# VHH binder against a RelE/ParE family toxin: interface notes

The target was a type II toxin-antitoxin system RelE/ParE family toxin from Methanomicrobia; the sequence may be one domain of it. The starting design was a nanobody (VHH). Both chains are numbered sequentially, not by an antibody scheme.

Toxin sequence: MNSFTIKIREPAEKRLRKFDKNIQKRFAIKIRKLKENPDIHGKPLRGSLHGYWELYFENKIRIMYSIDHNEKVVVIEAIRHKNEF

Starting nanobody: QVQLVESGGGSVQAGGSLRLSCAASGKTFSLKNFGWFRQAPGKEREGVAALNIELDIEYYADSVKGRFTVSLDNAKNTVYLQMNSLKPEDTALYYCAATSEEPYVLLYPESYTYWGQGTQVTVSA

Folding the sequences together gives this model.
């Protein structure tokens, strides 16, 4: 098994539900890339969010995720709009 | 048409494990998503775990994250819910659901077309 399993947390899905279906589809396609080399596609976060990663999606949306290299799991922790920072 | 039959429910003490099964029959080749839902007395039906088959993406309610795992045996058209570290609050009637629609959000009942009859899980302290 050389790819990661992607797990979406409920709060992230609740946020995703607020977007239209075309954006939801593009989101699913984007996060699927994290099945391979998830530590290359995104950037590590610092400070109080140390241990989490960020992937840019569309111009204003950020996907926060975590990587468990031992279990080969990527967890989609949150979806944030740029204006929410 | 698709028929869903759940099995594997029962009584267990807190800390225990159960594995629920959901066998799908009929025109199952069109199915794109499976979901597990539960309903306790006096509460609304809630999403527990789900699987998008094509993209191999798993979804979990925060209340079960790290304890429950959804999986699919494609050869048997059977989806499973492995429930570990069970708590009394997991007591509920558990339903399997499926749909052939596009798989964008999966922990909501309105996303699903087909439903099973449910299997009871009871977790005693």
């Amino acid at each position: 098994m050389n790819s990661f399993t992607i797990k979406i947390r409920e709060p992230a899905e609740k946020r995703l539900r607020k977007f239209d279906k075309n954006i939801q589809k593009r989101f699913a396609i984007k996060i699927r890339k994290l099945k391979e080399n998830p530590d290359i596609h995104g950037k590590p976060l610092r400070g109080s969010l140390h241990g989490y990663w960020e992937l840019y999606f569309e111009n204003k949306i950020r996907i926060m995720y975590s990587i468990d290299h031992n279990e080969k799991v990527v967890v989609i922790e949150a979806i944030r709009h740029k204006n929410e920072f | 048409q698709v028929q869903l039959v759940e099995s594997g429910g029962g009584s267990v003490q807190a800390g225990g494990s159960l594995r629920l099964s959901c066998a799908a029959s009929g025109k199952t080749f069109s199915l794109k998503n499976f979901g597990w839902f539960r309903q306790a007395p006096g509460k609304e039906r809630e999403g527990v775990a789900a699987l998008n088959i094509e993209l191999d993406i798993e979804y979990y309610a925060d209340s079960v994250k790290g304890r429950f795992t959804v999986s699919l045996d494609n050869a048997k058209n059977t989806v499973y819910l492995q429930m570990n570290s069970l708590k009394p609050e997991d007591t509920a009637l558990y339903y399997c659901a499926a749909t052939s629609e596009e798989p964008y959000v999966l922990l909501y009942p309105e996303s699903y077309t087909y439903w099973g009859q449910g299997t009871q899980v009871t977790v005693s302290a």

The starting nanobody sat across a strand and the neighbouring helices of the toxin. Its Glu58 and Tyr60 paired backbone to backbone with the toxin's strand around Ile6 and Ile8, while its framework Asp62 formed a salt bridge with the toxin's Arg9. CDR3 lay over the helices: the binder's Tyr104 rested on the toxin's Gln24 and Lys25, Leu107 on Glu10 and Glu13, and Glu110 paired with Arg17.

All structures and outcomes here were computed from modelled interfaces; none was measured. Each step was compared with the parent sequence, meaning the best design so far, and a variant became the new parent only if it outperformed the old one in silico.

## CDR2 tip and the centre of CDR3

Step 1 combined L31V + L55H + V105T. In the binder, Leu31 had no steady contact, Leu55 rested on the toxin's Arg32, and Val105 packed against Glu13, Leu16, Arg17 and Gln24. The combination was predicted to strengthen binding and became the parent sequence. His55 now hydrogen-bonded to Arg32, and Thr105 to Arg17. The binder's Asp56 lost its salt bridge with Lys35, so the likely gain was polar side chains facing the two arginines.

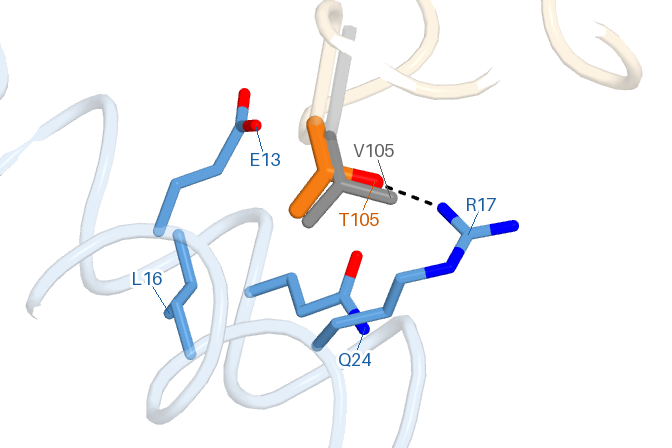
V105T, with the old side chain in gray, the new one in orange and the toxin's Glu13, Leu16, Arg17 and Gln24 in blue. Only one of the repeated predictions is pictured each time, with dashes for its possible hydrogen bonds; some don't hold up in repeat predictions, and the text doesn't count them.

Step 2 tried D56N + T105H + L106I. Asp56 had been hydrogen-bonded to the toxin's Thr5, Thr105 touched Glu13, Leu16 and Arg17, and Leu106 reached Glu13 through its backbone. The variant underperformed the parent sequence by a wide margin in silico. Its binding mode could not be modelled with confidence, so no new contacts can be cited. Histidine's greater bulk at 105 may have been hard to fit.

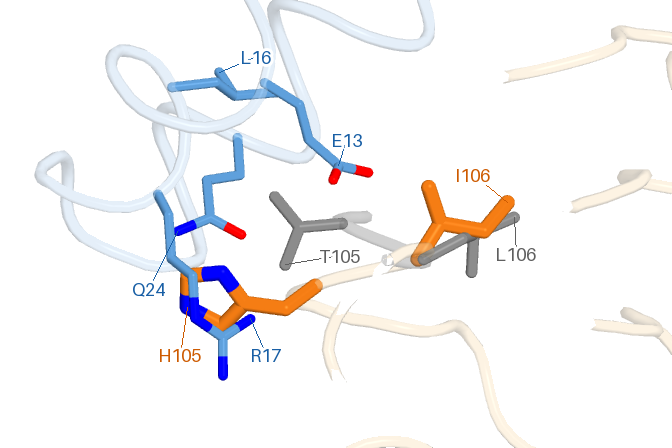
T105H and L106I laid onto the parent's pose, near the toxin's Glu13, Leu16, Arg17 and Gln24.

Step 3 paired F29S + P103S, two binder positions without steady contact with the toxin. This pair was predicted to strengthen binding, and it was carried forward. Neither serine touched the toxin. Elsewhere, Asp56 regained its salt bridge with Lys35, and His55 and Ile57 moved onto Ala28, but the hydrogen bonds from His55 to Arg32 and from Thr105 to Arg17 disappeared. This mixed exchange does not clearly explain the gain.

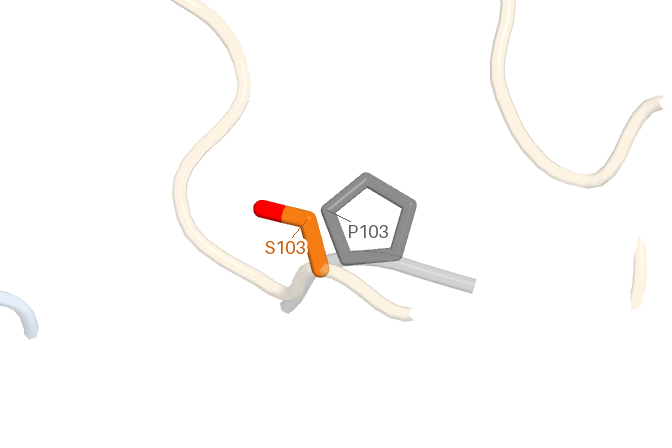
P103S in CDR3, where no toxin residue is close enough to be drawn.

Step 4 tested I57F + T105R. The binder's Ile57 packed on the toxin's Ile8, Ala28 and Ile31; Thr105 lay against Glu13, Leu16 and Arg17. Binding was predicted to weaken greatly. Phe57 actually spread over more of the toxin, adding Ile6, Arg32 and Lys35, but Arg105 touched only Arg17, and the binder's Glu110 lost its salt bridge there. Like charges at 105 and Arg17 were a plausible cause.

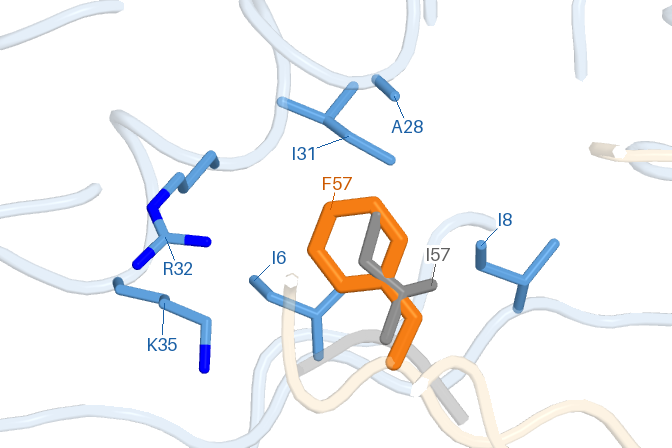
I57F beside the toxin's Ile6, Ile8, Ala28, Ile31, Arg32 and Lys35.

## CDR3 over the helices

Step 5 brought together E102R + Y104R + T105G. Glu102 had formed a salt bridge with the toxin's Lys25, Tyr104 packed on Gln24, Lys25 and Ala28, and Thr105 on Glu13, Leu16 and Arg17. In silico, the variant fell far short of the parent sequence, and the model gave no dependable placement. Two new arginines near Lys25 probably introduced charge repulsion.

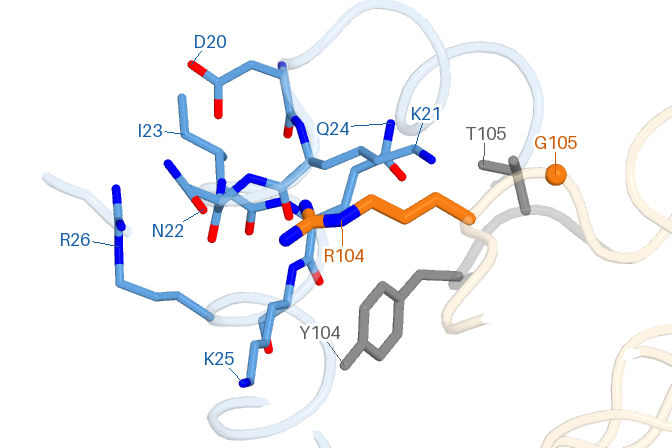
Y104R and T105G laid onto the parent's pose, near the toxin's Lys21, Gln24 and Lys25.

Step 6 joined Y59D + L106N + Y108Q. Tyr59 had packed on the toxin's Ile8 and Glu13, Leu106 offered a backbone hydrogen bond to Glu13, and Tyr108 lay on Glu13 and Arg17. The result was a large predicted loss of binding, again without a reliable pose. A charged residue in place of Tyr59 was likely a poor match for Ile8.

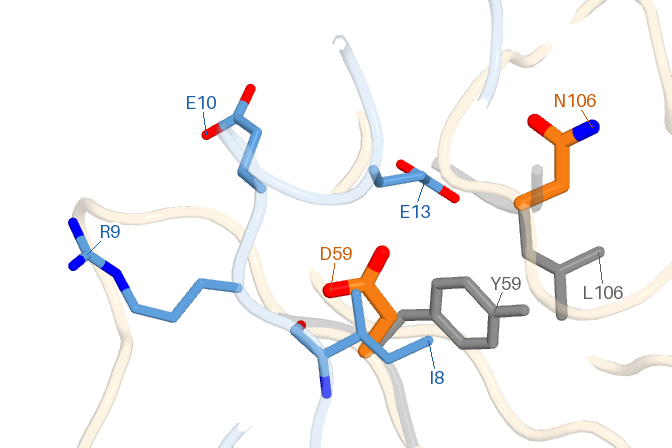
Y59D and L106N laid onto the parent's pose, near the toxin's Ile8, Arg9, Glu10 and Glu13.

Step 7 combined N52E + Y108D + E110S. Asn52 had no steady contact, Tyr108 packed on the toxin's Glu13 and Arg17, and Glu110 held a salt bridge with Arg17. The trio outperformed the parent sequence in silico and replaced it. Asp108 stayed against Arg17, while Glu52 and Ser110 made no steady contact. His55 regained its hydrogen bond to Arg32. Asp108 may have supplied the negative charge near Arg17 that Glu110 no longer provided.

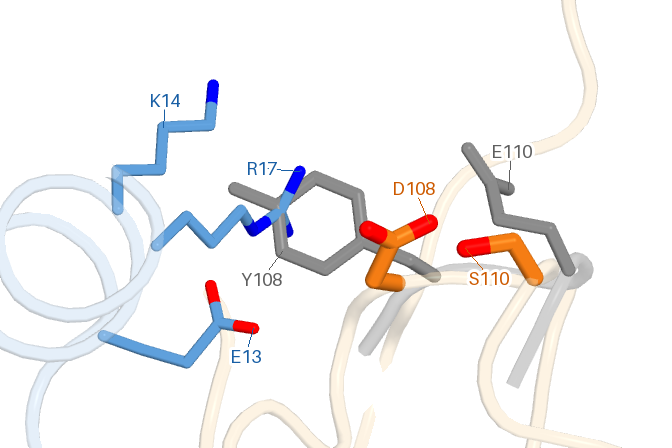
Y108D and E110S beside the toxin's Glu13, Lys14 and Arg17.

## The strand edge and the Arg32 corner

Step 8 tried E58T + L106I + D108E. The binder's Glu58 paired with the toxin's strand through its backbone and packed on Lys7; Leu106 made only marginal contact with Glu13, and Asp108 packed on Arg17. Binding was predicted to weaken greatly. Thr58 kept the strand pairing and added a side-chain hydrogen bond to the backbone of Ile6, and Glu108 even formed a salt bridge with Arg17. Losing Glu58's negative charge near Lys7 may have outweighed these gains.

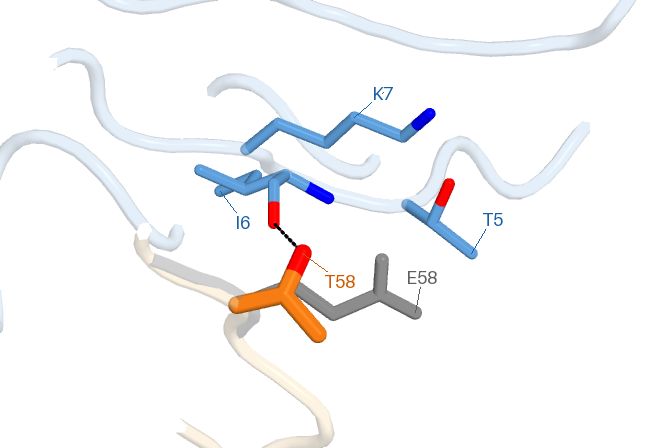
E58T beside the toxin's Thr5, Ile6 and Lys7.

Step 9 paired H55D + T105V. His55 packed on and hydrogen-bonded to the toxin's Arg32, with a backbone hydrogen bond to Lys35, while Thr105 packed on Leu16 and Arg17. The double mutant underperformed badly in silico, and its pose was uncertain. Simple charge attraction would have favored an aspartate near Arg32, so the cause remains unclear.

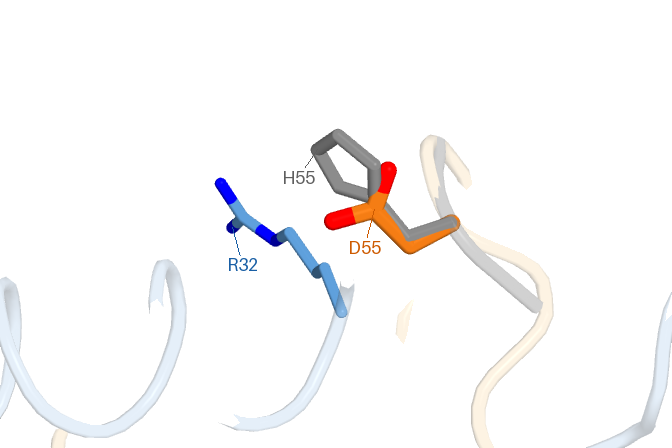
H55D laid onto the parent's pose, near the toxin's Arg32.

Step 10 tested I53V + H55D + T105V. Ile53 had no steady contact; His55 and Thr105 held the same places against Arg32, Lys35, Leu16 and Arg17 as before. Again the predicted loss was large, and no trustworthy arrangement emerged. The added I53V did not rescue the pair from step 9, but the cause could not be assigned.

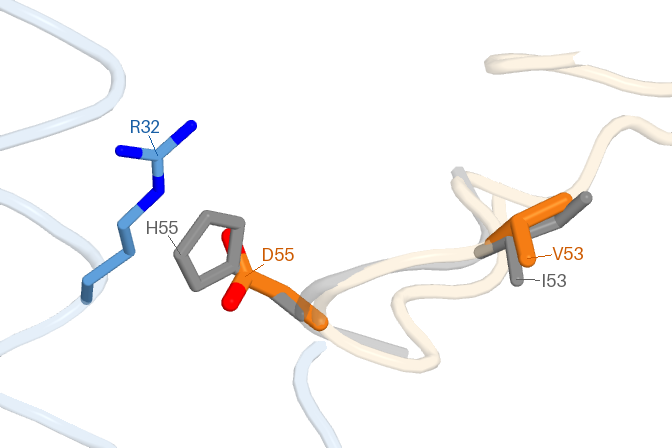
H55D and I53V laid onto the parent's pose, near the toxin's Arg32.

Step 11 changed H55T + Y104N. The binder's His55 engaged the toxin's Arg32 and Lys35, and Tyr104 covered Gln24, Lys25 and Ala28. The variant was predicted to bind far more weakly than the parent sequence, and its docking was not resolved with confidence. Asparagine lacks tyrosine's large aromatic surface, a likely handicap over that helix.

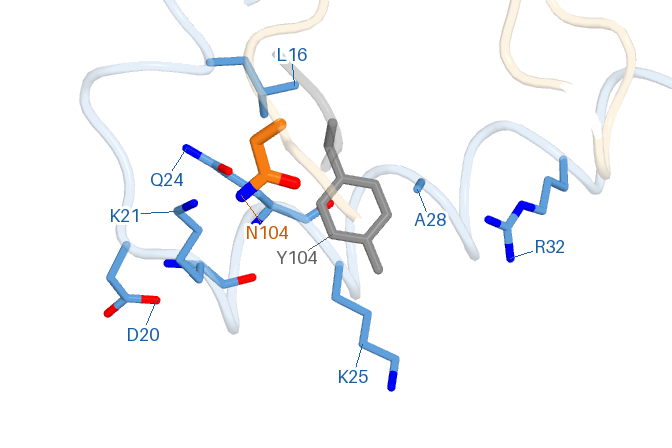
Y104N laid onto the parent's pose, near the toxin's Gln24, Lys25 and Ala28.

## Aromatic and aliphatic contacts

Step 12 combined Y59F + Y104I + D108Y. Tyr59 packed on the toxin's Ile8 and Glu13, Tyr104 on Gln24, Lys25 and Ala28, and Asp108 on Arg17. In silico, this trio was much worse than its parent. Phe59 kept its neighbours, Ile104 reached Ile8, Leu16 and Phe27 but left Lys25, and Tyr108 touched both Glu13 and Arg17. Loss of the negative charge beside Arg17 may have contributed, though the packing alone looked favorable.

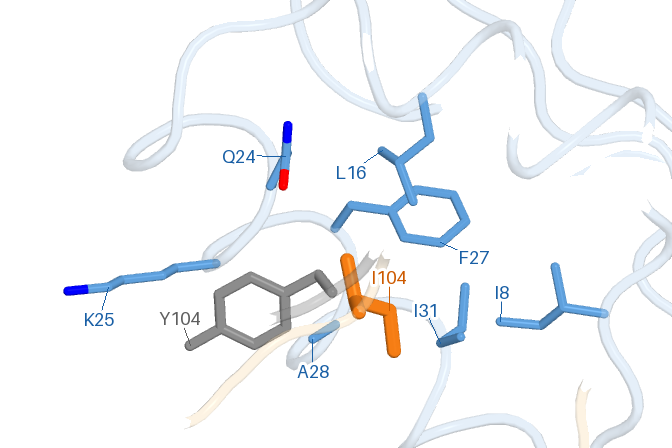
Y104I beside the toxin's Ile8, Leu16, Gln24, Phe27 and Ala28.

Step 13 joined H55F + D56S + E101R. His55 held the toxin's Arg32 and Lys35, Asp56 only grazed Thr5, Ile6 and Lys35, and Glu101 had no steady contact. Binding was predicted to weaken greatly, with no secure pose to inspect. Phenylalanine could not replace histidine's polar interaction with Arg32, which may have been part of the problem.

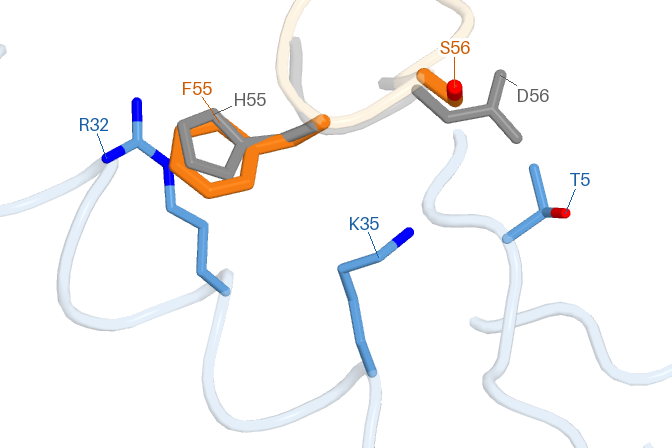
H55F and D56S laid onto the parent's pose, near the toxin's Thr5, Arg32 and Lys35.

Step 14 tested I53V + T105V. Ile53 made no steady contact, and Thr105 packed on the toxin's Leu16 and Arg17. The pair underperformed the parent sequence by a wide margin in silico. Yet Val105 kept both neighbours and added Gln24, while Leu106 gained a backbone hydrogen bond to Glu13. The visible contacts do not explain the loss.

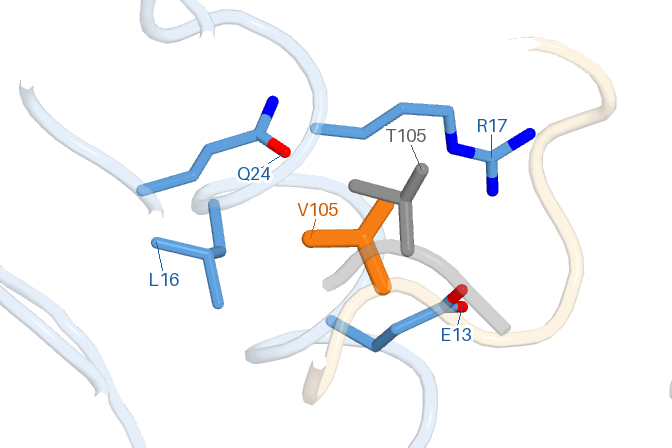
T105V beside the toxin's Glu13, Leu16, Arg17 and Gln24.

Step 15 brought in E58D + L106Q + L107G. Glu58 paired with the toxin's strand and packed on Lys7, Leu106 barely met Glu13, and Leu107 packed on Glu10 and Glu13 with backbone hydrogen bonds to Glu13 and Arg17. A large drop in predicted binding followed, and the pose was not reliable. Glycine at 107 removed the side chain that had packed there, a likely weakness.

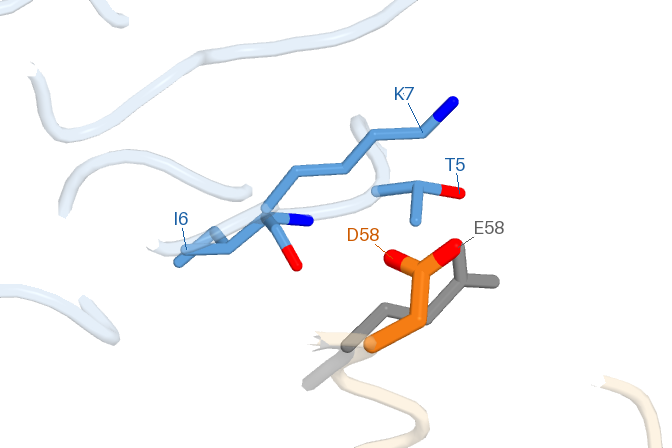
E58D laid onto the parent's pose, near the toxin's Thr5, Ile6 and Lys7.

Step 16 combined Y104A + L107V + D108N. Tyr104 lay on the toxin's Gln24, Lys25 and Ala28, Leu107 on Glu10 and Glu13, and Asp108 on Arg17. The variant compared very poorly with the parent sequence in silico, without a confident binding mode. All three replacements gave up something, either size or charge, and their effects could not be separated.

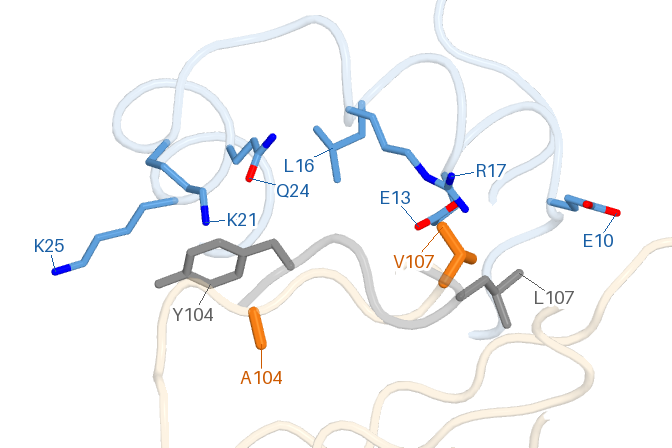
Y104A and L107V laid onto the parent's pose, near the toxin's Glu10, Glu13, Gln24 and Lys25.

## Polar and charged contacts across both loops

Step 17 tried H55L + S103Y + D108S. His55 engaged the toxin's Arg32 and Lys35, Ser103 touched nothing steadily, and Asp108 packed on Arg17. Binding was predicted to weaken greatly. Leu55 packed on Ala28 and Arg32 without the hydrogen bonds, Tyr103 reached Lys21, and Ser108 had little contact with Glu13 or Arg17. The restored salt bridge from Asp56 to Lys35 did not compensate; weaker polar contact with the arginines was a likely reason.

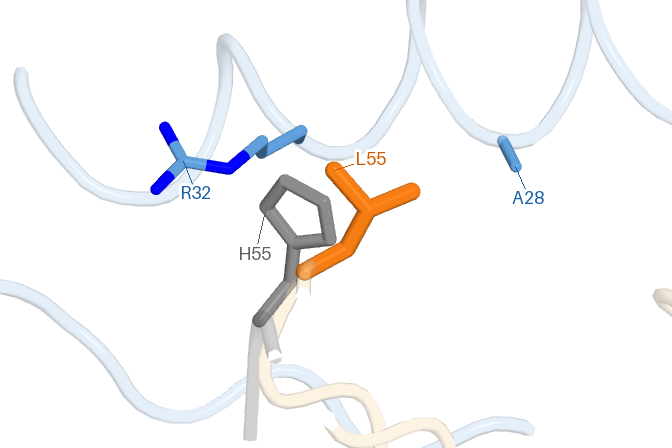
H55L beside the toxin's Ala28 and Arg32.

Step 18 paired T105D + D108P. Thr105 packed on the toxin's Leu16 and Arg17, and Asp108 on Arg17. The double mutant fell far below the parent sequence in silico, and its placement was unreliable. Proline removed the negative charge at 108, a possible cost that Asp105 apparently did not make up.

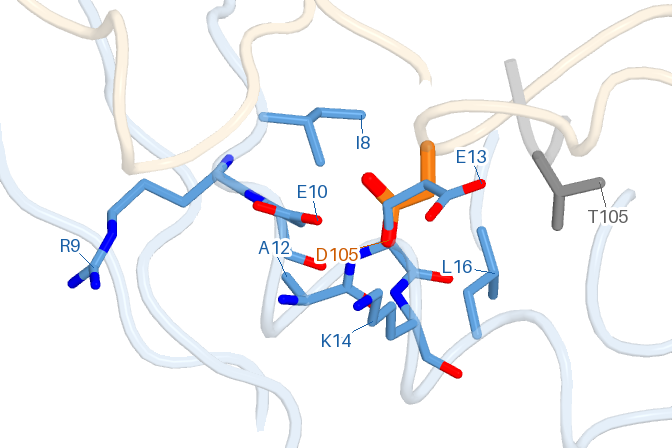
T105D laid onto the parent's pose, near the toxin's Glu13 and Leu16.

Step 19 combined I57S + Y59R + L107E. Ile57 packed on the toxin's Ile6 and Ile8, Tyr59 on Ile8 and Glu13, and Leu107 on Glu10 and Glu13. The outcome was a large predicted loss, with no settled pose. Glu107 would have faced two acidic residues, so charge repulsion was likely.

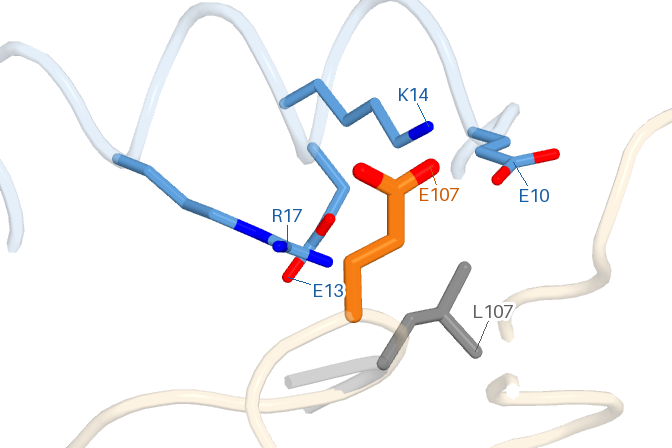
L107E laid onto the parent's pose, near the toxin's Glu10, Glu13 and Arg17.

## The overall best design

The best design was the parent sequence established at step 7. It carried F29S + L31V + N52E + L55H + P103S + V105T + Y108D + E110S, and was predicted to bind far better than the starting nanobody.

Final nanobody: QVQLVESGGGSVQAGGSLRLSCAASGKTSSVKNFGWFRQAPGKEREGVAALEIEHDIEYYADSVKGRFTVSLDNAKNTVYLQMNSLKPEDTALYYCAATSEESYTLLDPSSYTYWGQGTQVTVSA

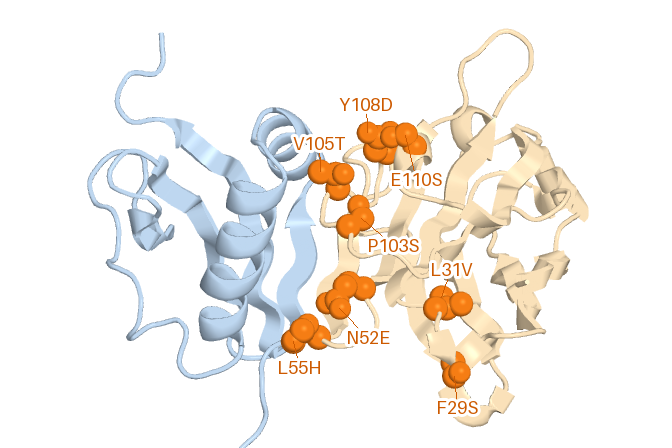
The whole final complex, with the toxin in pale blue, the nanobody in pale orange and the side chains changed from the start as orange spheres.

## What this toxin wants from a binder

Every step changed several residues, so these lessons concern patterns, not proven single effects. Along the toxin's strand, the predictions favored keeping the binder's Glu58, whose backbone paired with Ile6 and Ile8 while its side chain lay on Lys7; neither threonine nor the shorter aspartate did well in combination. Ile57 and Tyr59 suited the neighbouring hydrophobic surface. Polar or charged replacements there accompanied large losses, as did the bulkier Phe57 and the closely related Phe59.

At the Arg32 corner, the predictions favored His55, which combined packing with hydrogen bonding. Aspartate, threonine, phenylalanine and leucine all appeared in losing combinations, so neither charge nor greasy surface alone seemed enough.

Over the helices, they favored a large aromatic at 104, a small polar threonine at 105, leucine at 107 and aspartate at 108 facing Arg17. Glutamate at 108 also lost in combination despite its salt bridge, so negative charge alone was not a guarantee. Arginine near Lys25 or Arg17, and extra acid beside Glu10 and Glu13, were best avoided. Finally, more contact did not ensure a better prediction: Phe57, Ile104 and Val105 all gained neighbours in variants that fared far worse.